The target is a phage integrase SAM-like domain-containing protein from Niallia.

Target sequence: MVPRLSKSETSKVSFELFVENVVLPHFKRGLKKGTYQQKKGHCRHIKRYFKGKTFQEIEQKDIADFRSYLKDLKNSHGEPLSSMFLNLVLSTLGQIYDLACEHDVVKENIAQISRGCGK

Starting minibinder sequence: SFETMTVKGYPYVRLESEGVTYAAIVEGDPEDPEDPPFLFYKVVQKGDGETVVNINMSEYKIVMSLVDEEMEQ

A model of the two together, with the target as the first chain:
Amino acid sequence: MVPRLSKSETSKVSFELFVENVVLPHFKRGLKKGTYQQKKGHCRHIKRYFKGKTFQEIEQKDIADFRSYLKDLKNSHGEPLSSMFLNLVLSTLGQIYDLACEHDVVKENIAQISRGCGK
Amino acid sequence: SFETMTVKGYPYVRLESEGVTYAAIVEGDPEDPEDPPFLFYKVVQKGDGETVVNINMSEYKIVMSLVDEEMEQ
């Protein structure tokens, strides 16, 4: 029996659908109601930015671009997002990638907040 | 059991802990209008009124604990 890998099928995992079908249910099971609600809000910003992308199409430079996007974003009341909230959203993105690694969707977590923590 | 108030024209819910007042401003979520996320601020006295300032991570954890406690009712 010859093993056959569907490499192109694995690389076509929709980011938005993975968040909706795997990540959000995982958060809902593991978090208190208010905390889950905040995670949903983080995921809204993330899904909107990466809409229409597969995990294969997202590179580390796109994560950096996302951070810049968040810095220019305004909340629903027209105010800039605080740096604390911005970092919470990026932390949630890191958790999405942790789950993607656990599900063999990606080989590594490219969404680390390395600049804030590493230097 | 949140009380809804308006500060500077924004609706918010007041939360208090150990003499500090926090504001939870509801942000609209077009994908889930029944469970919108909150934006949290600290309410401080400024001259002849109140204003809001950003919170740090330590304060965020306090406020989230209060929110989670209220929502688990």

All structures and binding outcomes described here are computed predictions, not measurements.

## Trial 1: Thr51Ser

Thr51Ser is predicted to leave binding about unchanged. It removes a methyl group from the binder's fifth strand. Neither version settles convincingly on the target, so there are no contacts to compare, and the starting design stays.

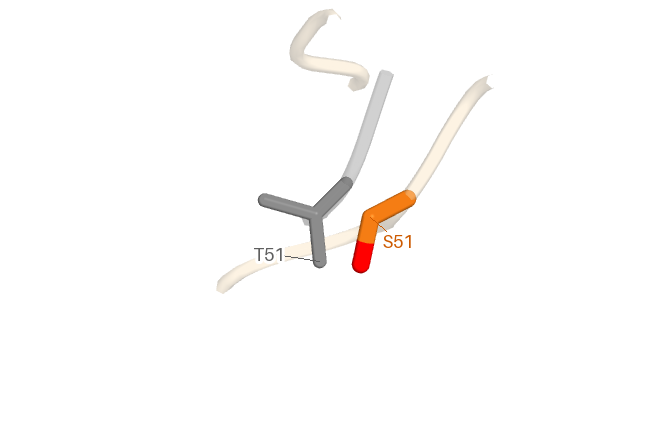
Thr51Ser, with the old side chain gray and the new one orange; target residues, blue in these close-ups, are too distant to appear here. Throughout, dashed lines are the polar contacts of just the one model drawn; only those that persist from model to model count as bonds in the text.

## Trial 2: Pro37Lys

With Pro37Lys, modelled binding falls below that of the starting design. A flexible, positive side chain replaces a rigid ring in the fourth strand. Both poses are too uncertain to explain the decline, and Pro37 is kept.

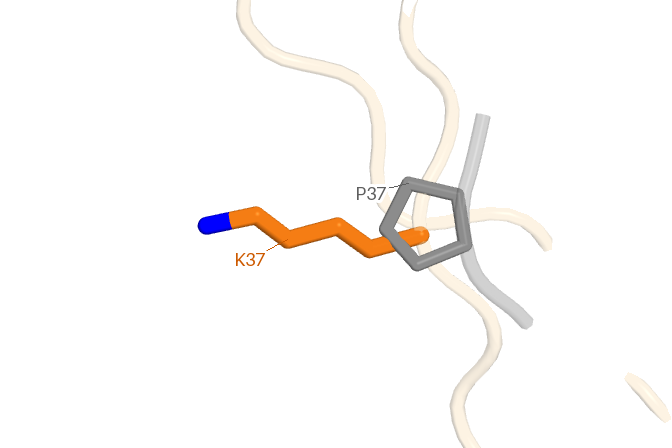
Pro37Lys, with the old binder overlaid on the new pose and no target residue near enough to draw.

## Trial 3: Glu72Trp

Glu72Trp appears to compromise predicted binding. It puts a large aromatic group in the binder's C-terminal tail, but the model still finds no dependable placement, leaving the cause unclear. The substitution is dropped.

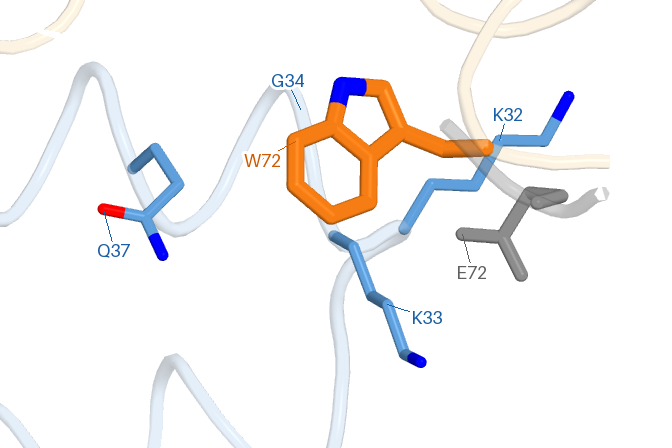
Glu72Trp with target Lys32, Lys33, Gly34 and Gln37.

## Trial 4: Leu39Tyr + Asn54Asp

Leu39Tyr + Asn54Asp is expected to strengthen binding, and this becomes the best design so far. A defined pose emerges: Tyr39, in the fourth strand, rests against target Leu81 and Phe85, while the loop residue Asp54 grazes target Ser82. An aromatic ring plausibly suits that hydrophobic patch, though the credit belongs to the pair.

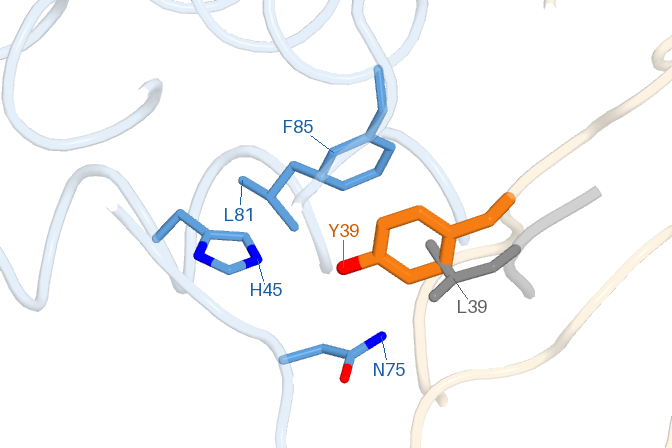
Leu39Tyr with target His45, Asn75, Leu81 and Phe85.

## Trial 5: Tyr60Phe

After Tyr60Phe, computed binding slips below that of the best design so far. Tyr60, in the binder's helix, lies against target Leu88, and without its hydroxyl the pose becomes uncertain. Phenylalanine could offer similar packing, so this contact does not explain the loss. Tyr60 stays.

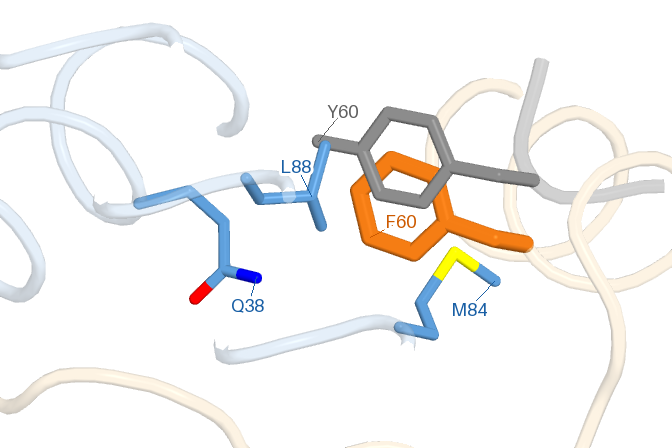
Tyr60Phe with target Gln38, Met84 and Leu88.

## Trial 6: Tyr39Lys + Met64Gln

Tyr39Lys + Met64Gln severely compromises predicted binding and is discarded. Tyr39 covered target Leu81 and Phe85, and the helix residue Met64 fitted against target Gly34, Thr35 and Gln38. The variant has no reliable pose. Making two packing side chains more polar is a likely cause, but their shares cannot be separated.

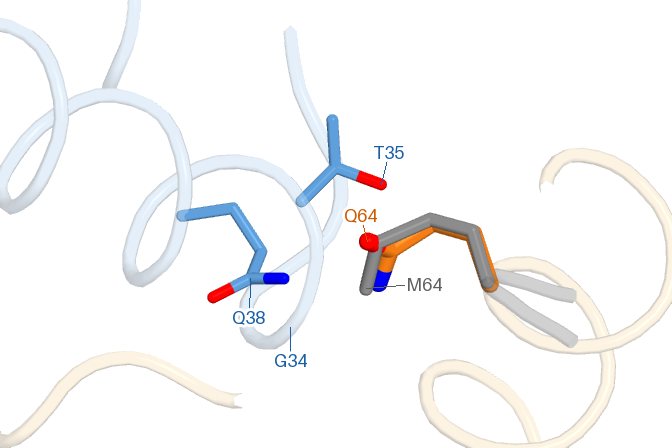
Met64Gln with target Gly34, Thr35 and Gln38.

## Trial 7: Pro36Arg

Pro36Arg is predicted to strengthen binding greatly and is carried forward. Position 36, in the fourth strand, makes a backbone hydrogen bond to target Gln37 both before and after. The contacts change elsewhere: binder Tyr12 and Ile25 now meet target His77, and Glu27 meets target Ser76. Binder Asp29 and Glu31 lose salt bridges to target Arg48, and Asp32 leaves target Arg44.

Since arginine gains no contact of its own, the benefit may come from releasing proline's backbone constraint and letting the binder reseat.

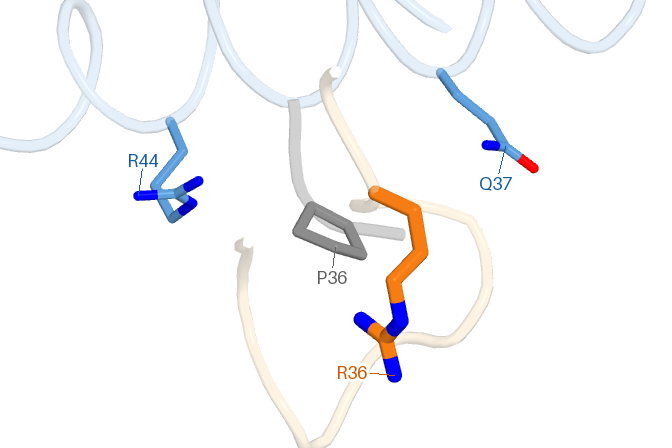
Pro36Arg with target Gln37 and Arg44.

## Trial 8: Asp32His + Asp35Met

With Asp32His + Asp35Met, modelled binding drops sharply, so both aspartates stay. In this binder loop, Asp32 formed a salt bridge with target Lys40, while Asp35 lay against Lys40 and paired with target Arg44. Neither replacement holds a lasting contact. Binder Glu34 also loses its salt bridges to target Lys28 and Lys40, which a new contact between Tyr39 and target Asn75 does not offset. The loop's negative charge probably complements this basic surface.

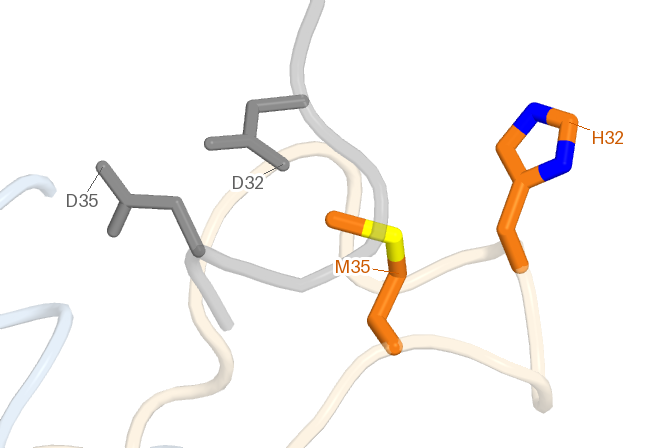
Asp32His + Asp35Met, with the old binder overlaid on the new pose and no target residue near enough to draw.

## Trial 9: Pro11Phe + Glu34Leu

Pro11Phe + Glu34Leu appears highly damaging to predicted binding and is not kept. Pro11, in the second strand, only brushed target His77, whereas Glu34 paired with target Lys28 and Lys40 and leaned on target Tyr36. The pose is now unresolved. Leucine cannot form those salt bridges, but the bulk of Phe11 could also be responsible.

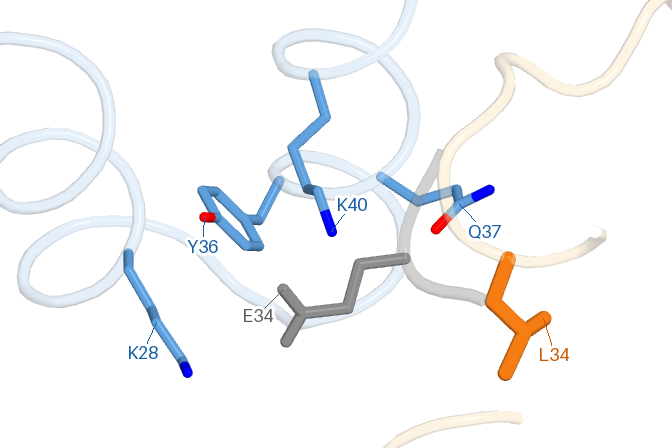
Glu34Leu with target Lys28, Tyr36, Gln37 and Lys40.

## Trial 10: Asp32Gly

Asp32Gly is expected to weaken binding greatly and is rejected. The salt bridge to target Lys40 disappears, and glycine makes no stable contact. Binder Glu34 leaves target Lys28 and Tyr36, and Tyr12 leaves target His77, while Phe38 and Met64 pick up some packing. This single substitution shows that Asp32 matters in this design, perhaps by supplying charge and positioning the loop.

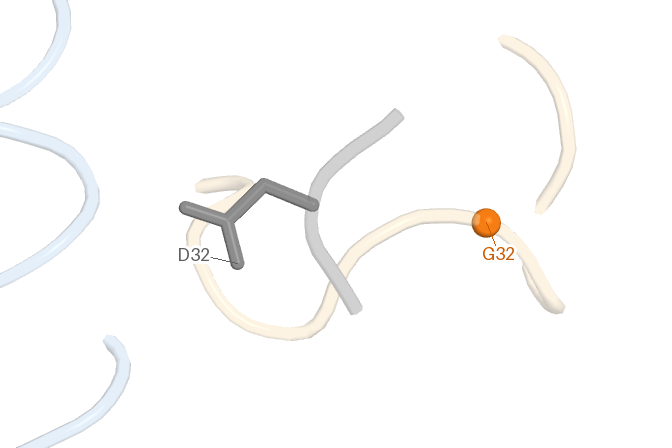
Asp32Gly, with the old binder overlaid on the new pose and no target residue near enough to draw.

## Trial 11: Glu27Tyr + Asp29Leu

After Glu27Tyr + Asp29Leu, computed binding falls steeply, and the pair is dropped. Glu27, in the third strand, hydrogen-bonded to the side chain and backbone of target Ser76; tyrosine instead rests against target Asn75 and His77. Leu29 loses the aspartate's faint contact with target Arg44.

Binder Asp35 gains a salt bridge to target Lys40, but Asp32 loses its own, and Glu34 parts from target Lys28. Removing two acids may unsettle the whole loop.

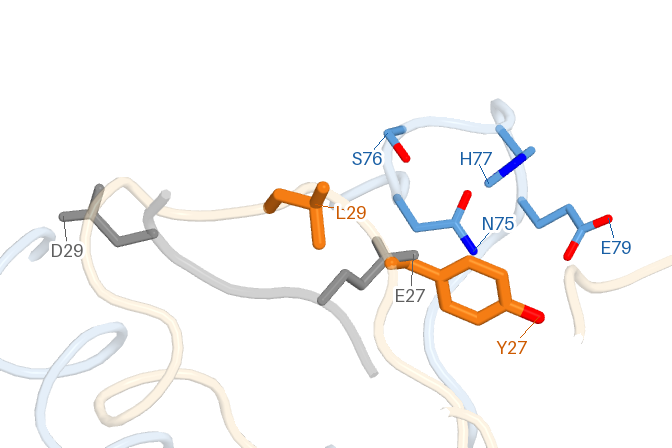
Glu27Tyr + Asp29Leu with target Asn75, Ser76, His77 and Glu79, the old binder overlaid on the new pose.

## Trial 12: Ile25Leu + Pro37Leu

Ile25Leu + Pro37Leu boosts predicted binding and becomes the best design so far. Leu25, in the third strand, keeps isoleucine's contacts with target Asn75 and His77. Pro37 touched only target Gly41, whereas Leu37 also reaches target Gln38 and Phe85. Binder Phe38 gains packing against Gln38, and Asp54 gains hydrogen bonds to target Ser82 and the Ser83 backbone, although Glu27 lets go of target Ser76.

Nonpolar bulk near Phe85 could explain why leucine fares better at position 37 than lysine did. However, lysine was tried in an earlier design, and Leu25 may contribute here.

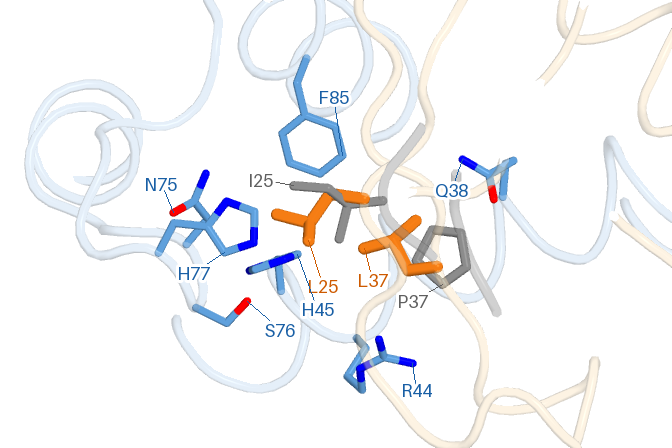
Ile25Leu + Pro37Leu with target Gln38, Gly41's neighbors Arg44 and His45, Asn75, Ser76, His77 and Phe85.

## Trial 13: Phe38Leu + Ile55Val

Phe38Leu + Ile55Val is predicted to make little difference to binding and is not adopted. Leu38 preserves the packing and backbone hydrogen bond with target Gln38, and the loop residue Val55 still touches target Met84. Smaller hydrophobic groups seem sufficient at both sites, even though binder Glu34 loses its salt bridge to target Lys40.

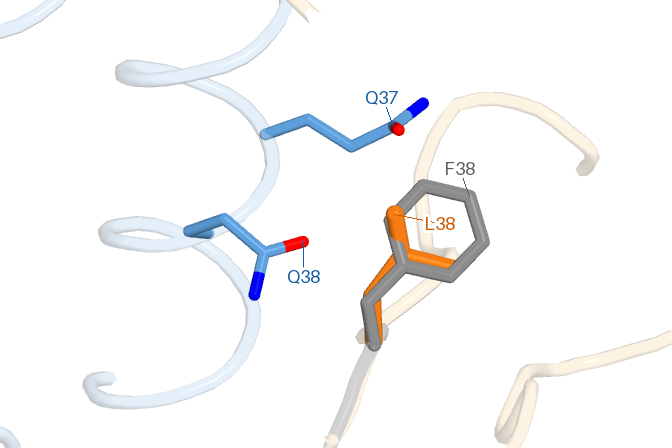
Phe38Leu with target Gln37 and Gln38.

## Trial 14: Asp68Leu

With Asp68Leu, modelled binding plunges, so Asp68 stays. From the binder's helix, this aspartate nestles against target Lys32 and Gly34, hydrogen-bonding to the backbone of Gly34 and Thr35 and to the Thr35 side chain. It probably caps the start of a target helix, where exposed backbone NH groups welcome a carboxylate. Leucine cannot accept those bonds, and the pose is no longer dependable.

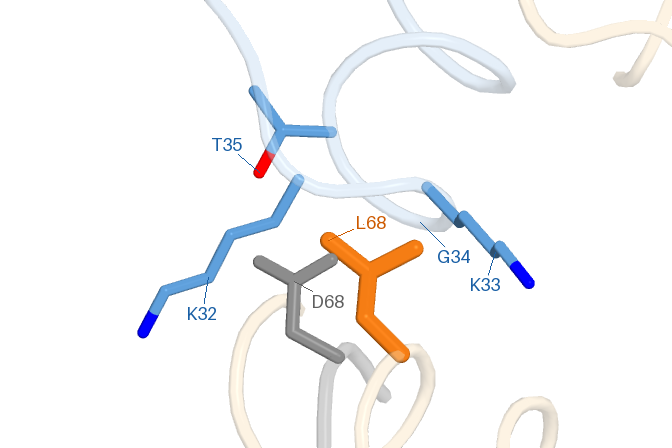
Asp68Leu with target Lys32, Lys33, Gly34 and Thr35, the variant overlaid on the earlier design's pose.

## Trial 15: Arg36Tyr

Arg36Tyr appears neutral for predicted binding, and Arg36 is retained. By now the arginine only skims target Gln37 and Gln38. Tyrosine makes a backbone hydrogen bond to Gln37, and binder Asp35 gains a salt bridge to target Arg44. That such different side chains perform alike supports the idea that removing proline was what counted.

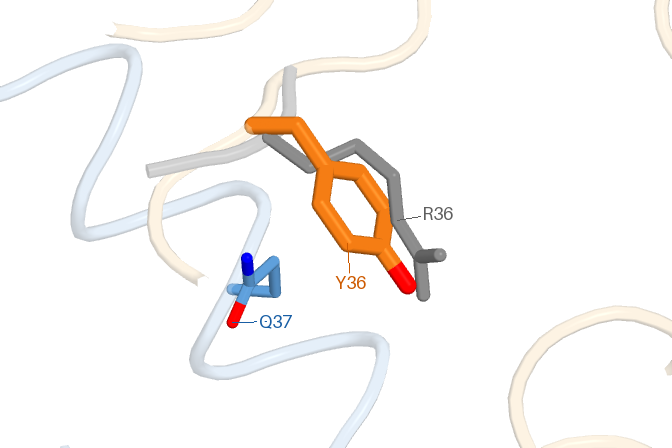
Arg36Tyr with target Gln37.

## Trial 16: Glu27His + Asp68Gln

Glu27His + Asp68Gln is expected to weaken binding severely and is discarded. Glu27 had only marginal contact with target Arg44 and His45, while Asp68 held the hydrogen bonds at target Gly34 and Thr35. The model can no longer place the binder reliably. Longer, uncharged glutamine may be a poor cap, in keeping with the leucine result, but His27 may share the blame.

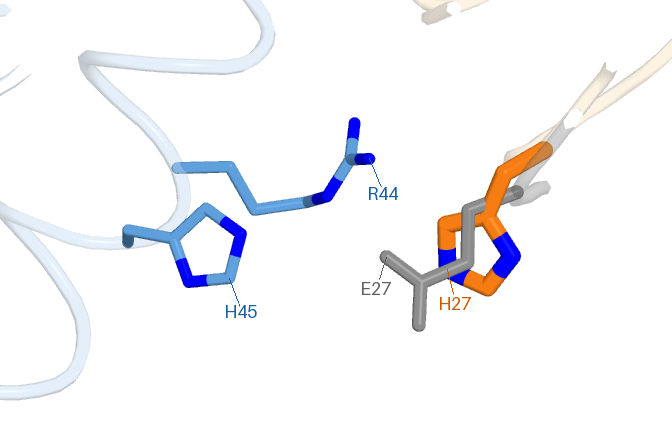
Glu27His with target Arg44 and His45, the variant overlaid on the earlier design's pose.

## What the predictions favor

The best design overall comes from trial 12 and carries Ile25Leu + Pro36Arg + Pro37Leu + Leu39Tyr + Asn54Asp. It has a confidently modelled interface and far stronger predicted binding than the start.

Final sequence: SFETMTVKGYPYVRLESEGVTYAALVEGDPEDPEDRLFYFYKVVQKGDGETVVDINMSEYKIVMSLVDEEMEQ

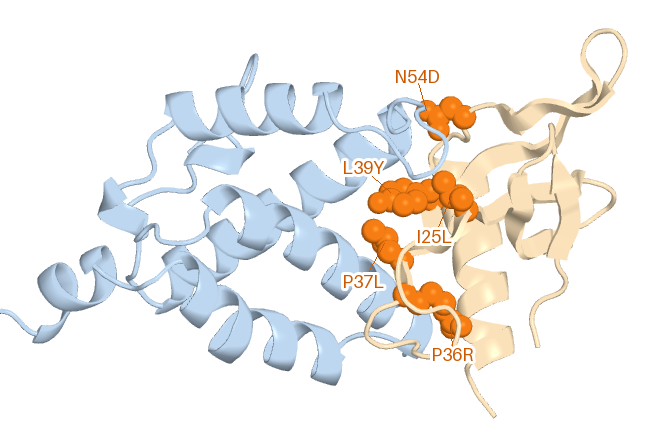
The final complex, with the target pale blue, the binder pale orange and side chains that differ from the start as orange spheres.

The predictions favor nonpolar or aromatic side chains over the target's hydrophobic patch. Binder Leu37 and Tyr39 cover Phe85, with Tyr39 also touching Leu81 and hydrogen-bonding to His45. Ile55 and Met57 meet target Met84, and Tyr60 meets Leu88. Alongside, binder Tyr10, Tyr12 and Leu25 gather around target His77, while Met64 and Met71 lie against target Gly34.

Short acidic side chains are favored as polar anchors: binder Asp68 at target Gly34 and Thr35, and Asp54 at target Ser82 to Met84. The loop facing target Lys40 does best when it stays acidic, with Glu34 supplying the final salt bridge. Binder positions 36, 38 and 55 allow some variation.

The models argue against stripping acids from that loop, replacing Asp68, removing the Tyr60 hydroxyl, making positions 39 and 64 more polar together, or keeping proline at position 36.